# A nanobody against a pneumococcal HIT family protein

This site on a HIT family protein from Streptococcus pneumoniae mixes two kinds of chemistry. Its strands present aromatic and aliphatic side chains next to acidic ones, with partly polar loops around them. A binder has to cover greasy surface without burying polar groups that lack a partner.

Target sequence: MNDTNKNQYFVYEFDTSFVEMSYSQFFEGYCILFSKEPYPSLSDMPMEFRKEFLMEMSILGDAMLEVLNAYRINYDILGNSTPVLHAHLFPRYMWKRKREEKL

Starting nanobody: QVQLVESGGGLVQAGGSLRLSCAASGSIADINIMGWYRQAPGKQRELVAAIFSVGVTNYADSVKGRFTISRDNAKNTVYLQMNSLKPGDTAVYYCNLTEVYPNGDVNYWGQGTQVTVSS

The predicted pose of the binder on its target:
Amino acid sequence: MNDTNKNQYFVYEFDTSFVEMSYSQFFEGYCILFSKEPYPSLSDMPMEFRKEFLMEMSILGDAMLEVLNAYRINYDILGNSTPVLHAHLFPRYMWKRKREEKL
Amino acid sequence: QVQLVESGGGLVQAGGSLRLSCAASGSIADINIMGWYRQAPGKQRELVAAIFSVGVTNYADSVKGRFTISRDNAKNTVYLQMNSLKPGDTAVYYCNLTEVYPNGDVNYWGQGTQVTVSS
């Protein structure tokens, strides 16, 4: 339904974060949430900034569920590659391809 | 497979200016984060400035107000304008381009350009 934004980045801005939508053939609707301040990890964030960032992440997840008709959002925060914390948000869709592609 | 070439480093007196350039061999359209890092002898490499694909910028506290990161997508080039240079800015400066993927980031690094600030 709203998965026609192939090959485009969506940009949205919260108070402590901003969103890029990164199209992937494996992760339709995948979003990246970047911290506006260059903290390398959640534990390095001042508590008030951290609270706002995490709330914004959950709000993004809720919006993705509604817009993408996804069943669940998986949240993944990795901290080793870049000294700017970012969260990966992966929409999960109903599984239709497991054992039904028999033969 | 993106190759990066830095230029613009050199020797400069304190208070002076330098402009670093980082030319990429391919398109930077899919790059999420473009940045400059520096490493002084005996120290860890540190982020100096970053610019995101959407135009948001970040700076280390030690360079805020003195350094400006920018880019020119048509030339596949990232710049660092360094003003009011101090001896403490002496380091090898590296360009980095980061593609963010679900299962990990891909980083491209330049070979580095020396900046030396004399008193």

All structures and binding effects here come from computation, not experiment. Numbering is sequential along each chain and follows no antibody scheme. Each design mutates the baseline, the best nanobody so far, and is compared with it.

## The hydrophobic strands and nearby loops

V100S replaces a CDR3 valine that rests on target Ile32 and Phe34. The design is less likely to bind, by the model, and has no reliable pose. A small, polar serine probably covers this greasy patch poorly.

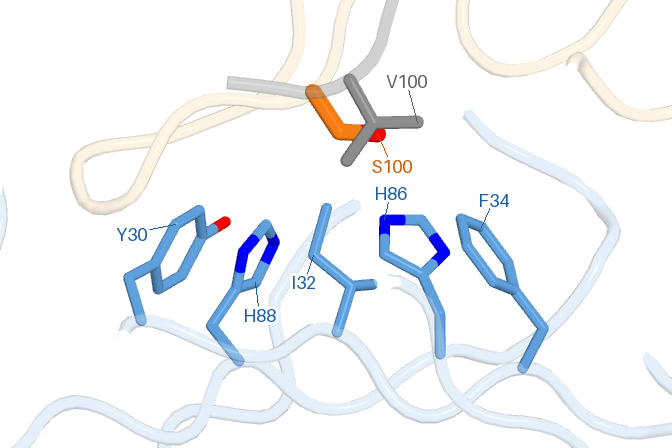
V100S near target Ile32 and Phe34, with the old side chain gray, the new one orange and target residues blue. Only one of the repeated predictions is pictured each time, with dashes for its possible hydrogen bonds; the description keeps to bonds found in a majority of the models.

F52Q changes the CDR2 phenylalanine lying against target Phe18, Phe34 and Val84. Predicted affinity is essentially unchanged, and the baseline stays. Glutamine keeps both aromatic contacts but loses Val84, while the binder's Ile33 and Ala50 reach target Pro83, which may compensate.

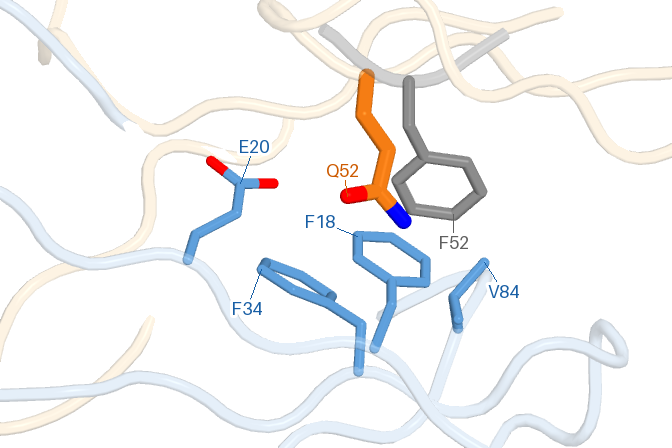
F52Q with target Phe18, Glu20, Phe34 and Val84.

F52Y+D105E alters the same ring along with CDR3 Asp105, which hydrogen-bonds to target Thr82. The calculation disfavors the pair. No dependable pose emerges, and the two effects cannot be separated.

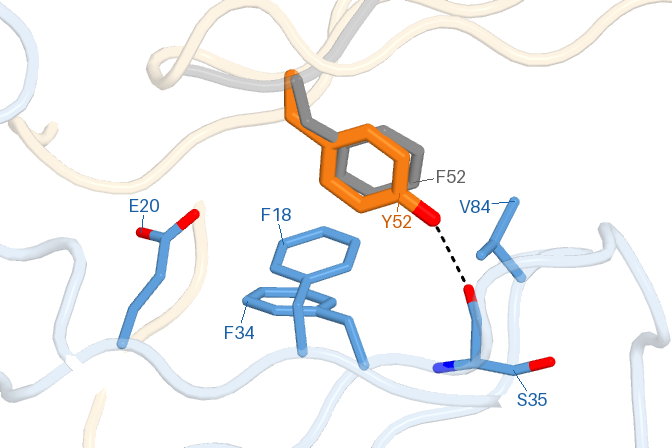
F52Y near target Phe18, Phe34 and Ser35.

F52E+V100G replaces both the phenylalanine and the valine that meet target Phe34. This is predicted to be damaging, and the pose is uncertain. Adding charge and removing a side chain could each spoil the hydrophobic contact.

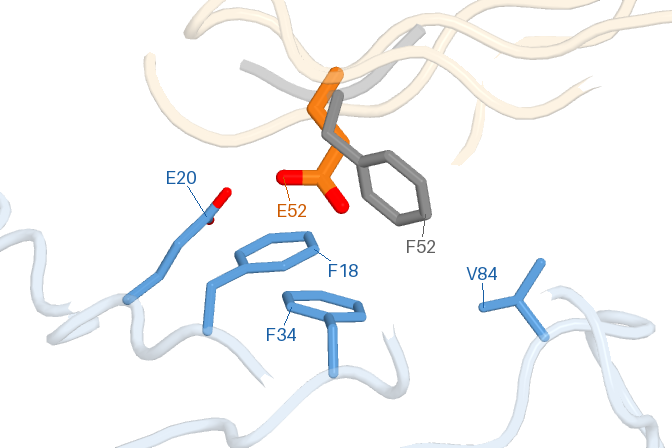
F52E laid onto the earlier design's pose, near target Phe18, Glu20 and Phe34.

F52D alone puts a short acid in place of the ring on target Phe18, Phe34 and Val84. Predicted affinity is far lower, with no trustworthy pose. Since neutral glutamine is tolerated, the likely trouble is a short, charged side chain on greasy surface near target Glu20.

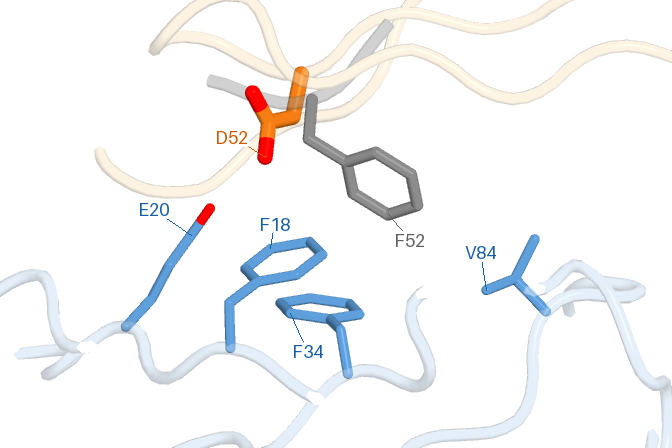
F52D laid onto the earlier design's pose, near target Phe18, Glu20 and Val84.

D105N removes the charge from the binder's partner for target Thr82. The mutation is predicted to be tolerated, without gain, and is not kept. Asparagine bonds to target His86 instead, and the binder's Asn107 finds target Ser81, suggesting that this polar edge can trade partners.

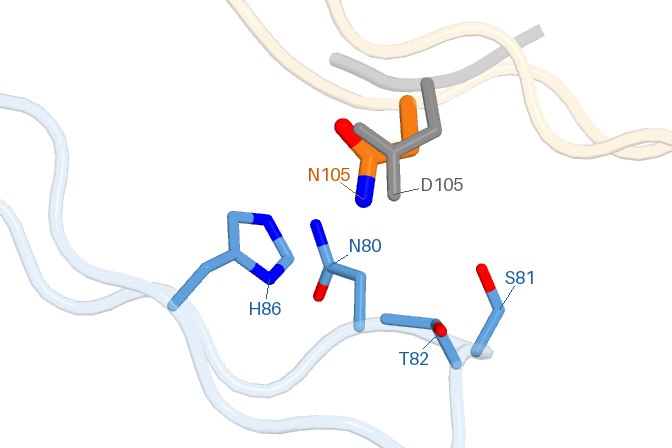
D105N with target Asn80, Ser81, Thr82 and His86.

## CDR2 and the neighboring CDR1 loop

N58W enlarges a CDR2 residue that sits against target Pro38. The calculation strongly favors it, and it becomes the baseline. Tryptophan lies across target Glu37 and Pro38 and hydrogen-bonds to Glu37. Elsewhere, the binder's Ile33 gains target Val84, and CDR3 adds contacts with target Asn80 and Thr82. The indole probably suits this loop because it offers both a broad face and an NH donor.

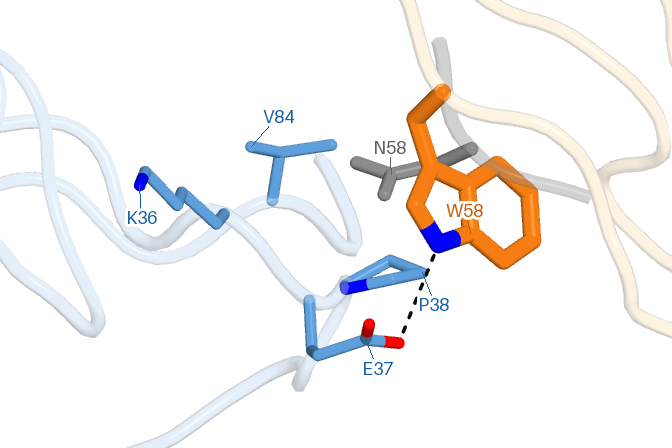
N58W beside target Glu37 and Pro38.

F52Y, now by itself, adds a hydroxyl to the ring touching target Phe18, Phe34 and Val84. It is predicted to destabilize the complex. Tyrosine retains those contacts and adds a hydrogen bond to the backbone of target Ser35, so the contacts do not explain the loss.

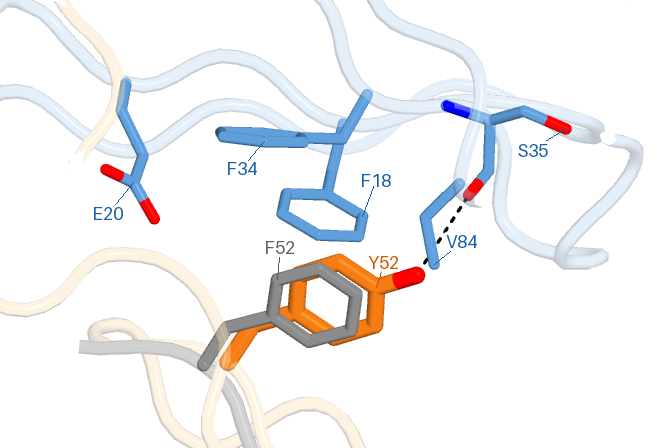
F52Y with target Phe18, Phe34, Ser35 and Val84.

I33Q+S53N changes CDR1 Ile33, which lies on target Phe34 and Val84, and CDR2 Ser53, which bonds to target Glu20. The design is much less likely to bind, by the model. The pose moves, both new side chains merely graze the target, and the binder's Asn32 also loses its bond to Glu20. Either mutation could be responsible.

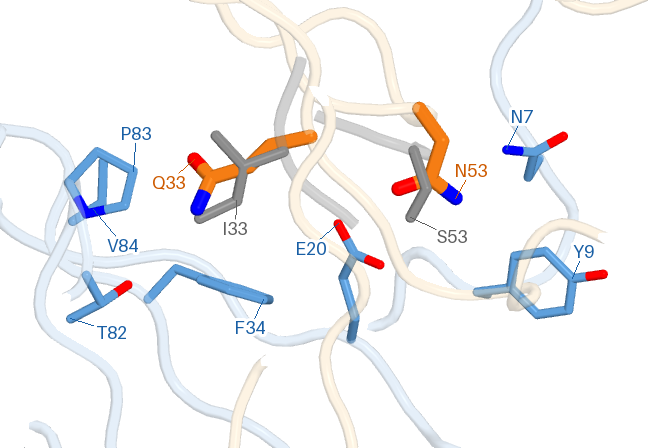
I33Q+S53N near target Glu20, Phe34, Pro83 and Val84.

W58A strips away the indole that engages target Glu37 and Pro38. Predicted affinity falls steeply. Alanine touches only Pro38, the nanobody shifts, and its Ile33 leaves target Val84. The large ring apparently helps seat the wider interface.

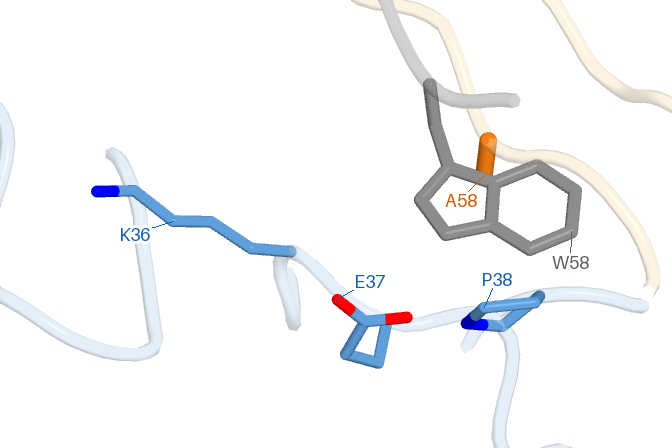
W58A with target Lys36, Glu37 and Pro38.

A29P changes a CDR1 alanine that only brushes target Asn5 and Lys6. It is predicted to be severely damaging. Proline makes no lasting contact, and the binder's Asn32 and Ile33 lose target Glu20 and Val84, respectively. Proline's constrained backbone may reshape the loop, which would explain so large an effect from a peripheral position.

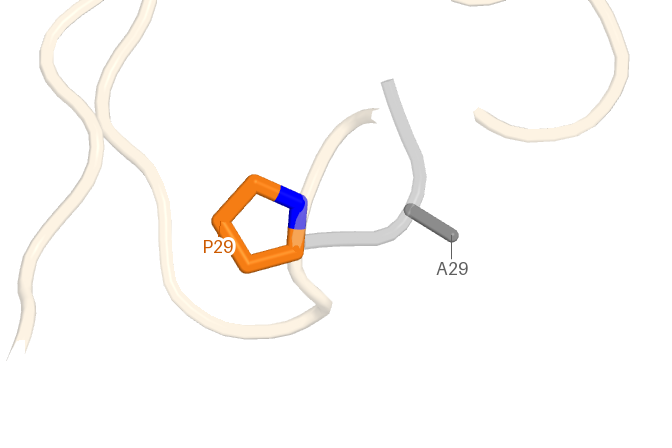
A29P, with the old binder laid onto the new pose and no target residue close enough to draw.

D30E+V56Y lengthens CDR1 Asp30, which has no stable target contact, and replaces CDR2 Val56, which rests on target Phe18. The pair is predicted to be advantageous and becomes the baseline. Tyrosine spans target Phe18 and Lys36 and bonds to the Lys36 backbone, while glutamate just grazes target Tyr9. The contacts point toward tyrosine, but neither mutation is tested alone.

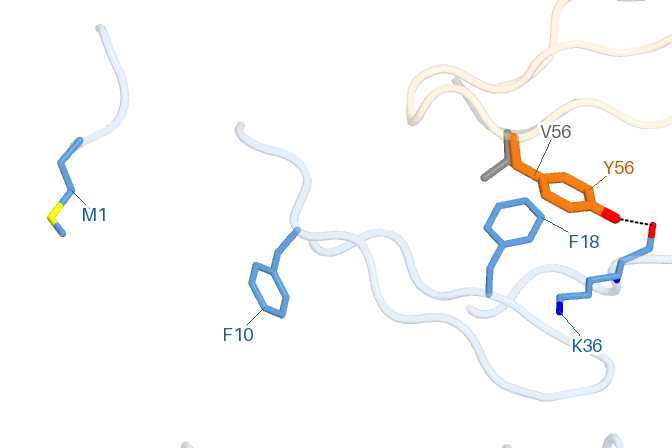
V56Y near target Phe10, Phe18 and Lys36.

W58N restores the original asparagine in place of the indole on target Glu37 and Pro38. The calculation strongly disfavors it. Asparagine touches Pro38 and bonds to the backbone of target Lys36, but loses Glu37. As with alanine, a smaller side chain seems unable to replace the ring's coverage.

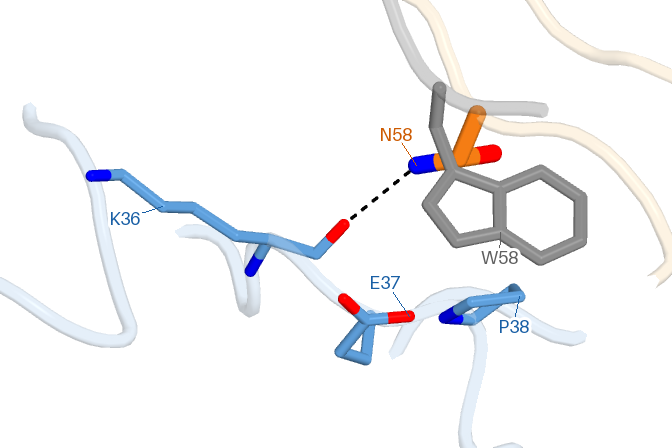
W58N beside target Lys36, Glu37 and Pro38.

Y56N replaces the tyrosine spanning target Phe18 and Lys36 with a small amide. Predicted affinity is lower. Only the Phe18 contact remains, suggesting that this spot prefers more nonpolar surface.

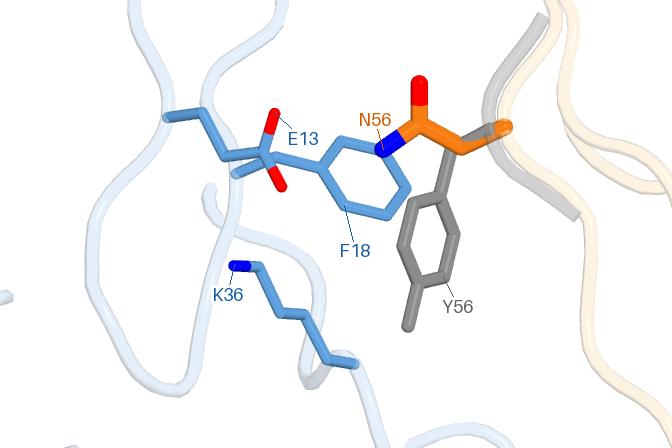
Y56N with target Glu13, Phe18 and Lys36.

Y56P exchanges that same tyrosine, with its Lys36 backbone bond, for proline. The model sees little difference, and tyrosine stays. Proline lies against target Phe10 and Phe18, though the binder's Ser53 loses its bond to target Glu20. The Lys36 bond thus looks dispensable if other nonpolar contact takes its place.

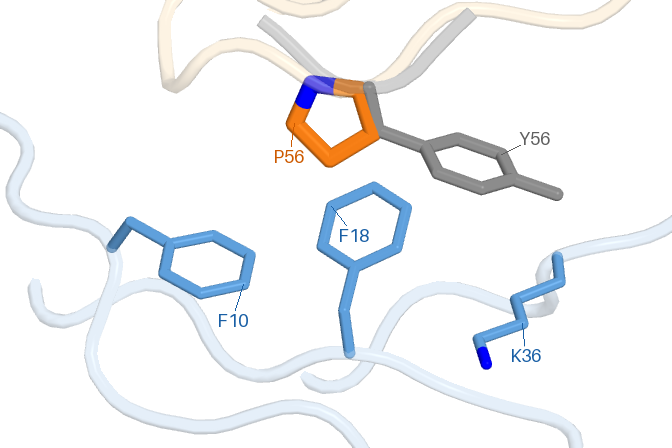
Y56P with target Phe10, Phe18 and Lys36.

## The rim and center of the site

G104E adds a charged side chain to a CDR3 glycine in light contact with target Leu78 and Asn80. The design is less likely to bind, by the model. Glutamate finds no steady partner, the pose shifts, and the binder's Asp105 and Asn107 lose target Asn80 and Thr82, respectively. This loop may need glycine's small size or flexibility.

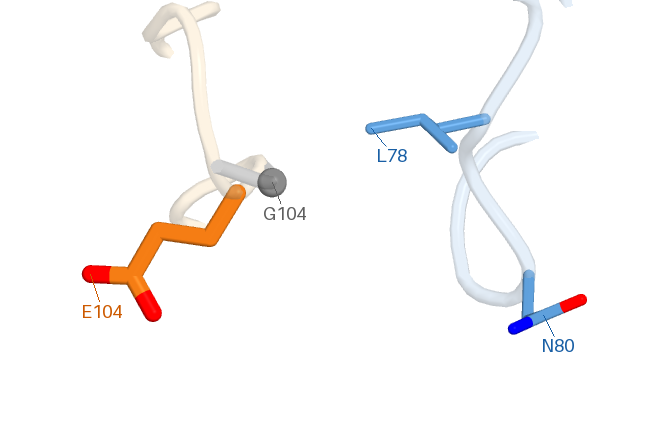
G104E near target Leu78 and Asn80.

F52M swaps the ring on target Phe18, Phe34 and Val84 for a flexible hydrophobic chain. The calculation disfavors it. Methionine trades Val84 for target Glu20, the pose moves, and the binder's Ile33 leaves Phe34 and Val84. Hydrophobicity alone seems insufficient, although the contacts do not explain why glutamine is tolerated in the starting design.

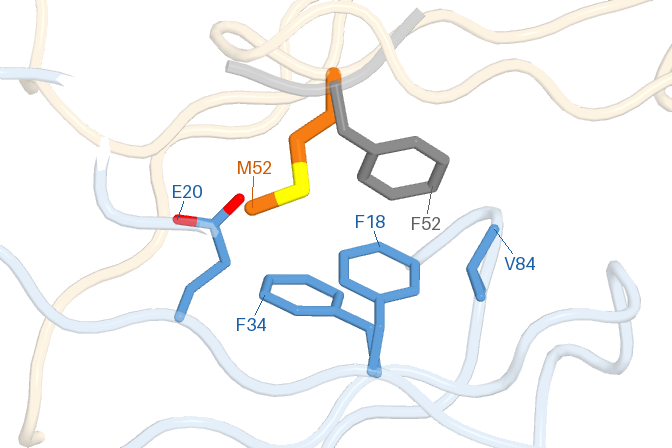
F52M with target Phe18, Glu20, Phe34 and Val84.

V54G removes a CDR2 side chain that touches target Tyr9, Val11, Phe18 and Glu20. It is predicted to stabilize the complex and becomes the baseline. Glycine's backbone hydrogen-bonds to target Glu20 and to the backbone of target Asn7. The binder's Glu30 now bonds to target Ser22 and the Tyr23 backbone, while its Asn32 releases Glu20. Losing the side chain probably lets the loop approach closely enough to use its main chain.

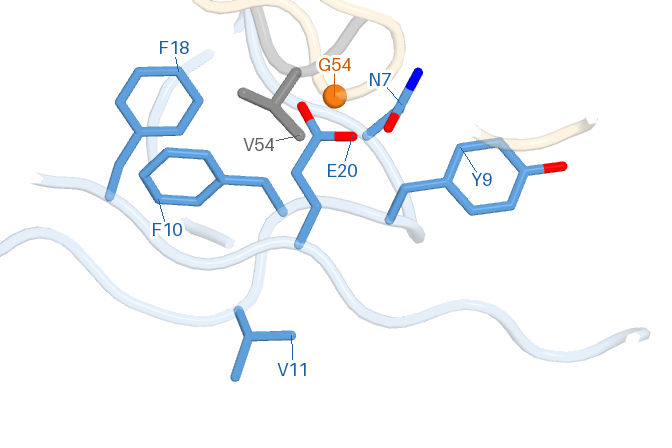
V54G near target Asn7, Tyr9, Phe18 and Glu20.

I31Y+D105N changes CDR1 Ile31, which lies on target Tyr9, Ser22, Ile32 and Phe34, and Asp105, now touching target Asn80 and bonded to His86. Predicted affinity drops, and the baseline stays. Tyrosine reaches new surface and bonds to the Ser22 backbone but leaves Tyr9 and Phe34. Asparagine keeps Asn80 without the His86 bond, and the binder's Pro102 loses target Phe27. D105N is neutral in the starting design, which casts suspicion on tyrosine, though the background differs here.

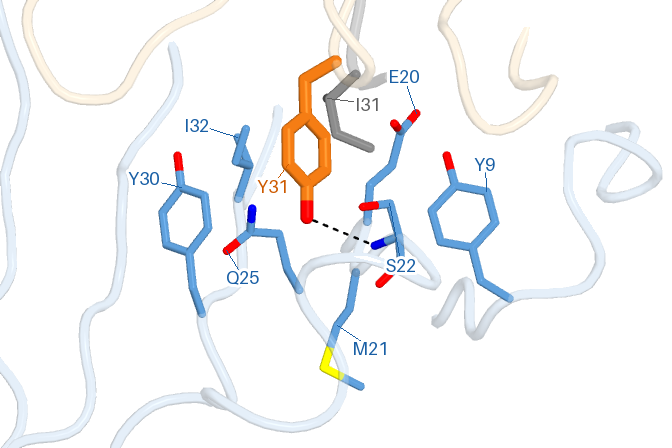
I31Y near target Tyr9, Ser22, Tyr30 and Ile32.

## What this target wants from a binder

The best design carries D30E+V54G+V56Y+N58W. By the model, it is far more likely to bind than the starting nanobody, and its interface is predicted with confidence.

Final nanobody: QVQLVESGGGLVQAGGSLRLSCAASGSIAEINIMGWYRQAPGKQRELVAAIFSGGYTWYADSVKGRFTISRDNAKNTVYLQMNSLKPGDTAVYYCNLTEVYPNGDVNYWGQGTQVTVSS

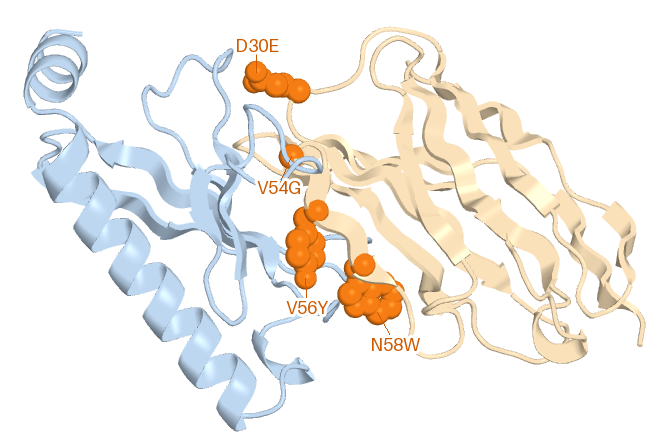
The final complex, with the target pale blue, the binder pale orange and side chains that differ from the start as orange spheres.

The predictions most clearly favor tryptophan at binder position 58, covering target Pro38 and bonding to Glu37. They also favor nonpolar cover for the strands: the binder's Ile31, Ile33, Phe52 and Val100 surround target Phe34, and its Pro102 meets target Phe27, Tyr30 and Phe90. Nothing tried improves on phenylalanine at 52, though glutamine is tolerated. Position 56 accepts tyrosine or proline against target Phe18.

Around this core, the calculations favor glycine at 54, whose backbone joins the binder's Ser53 in bonding to target Asn7 and Glu20. Binder Glu30 reaches the target loop from Ser22 to Ser24, although its own contribution is not isolated. Binder Asp105 and Asn107 supply polar contacts with target His86 and Ser81, respectively.

The predictions argue against smaller residues at 58, aspartate, tyrosine or methionine at 52, serine at 100 and asparagine at 56. Proline at 29 and glutamate at 104 are also disfavored, probably because loop shape matters even where the binder makes little contact.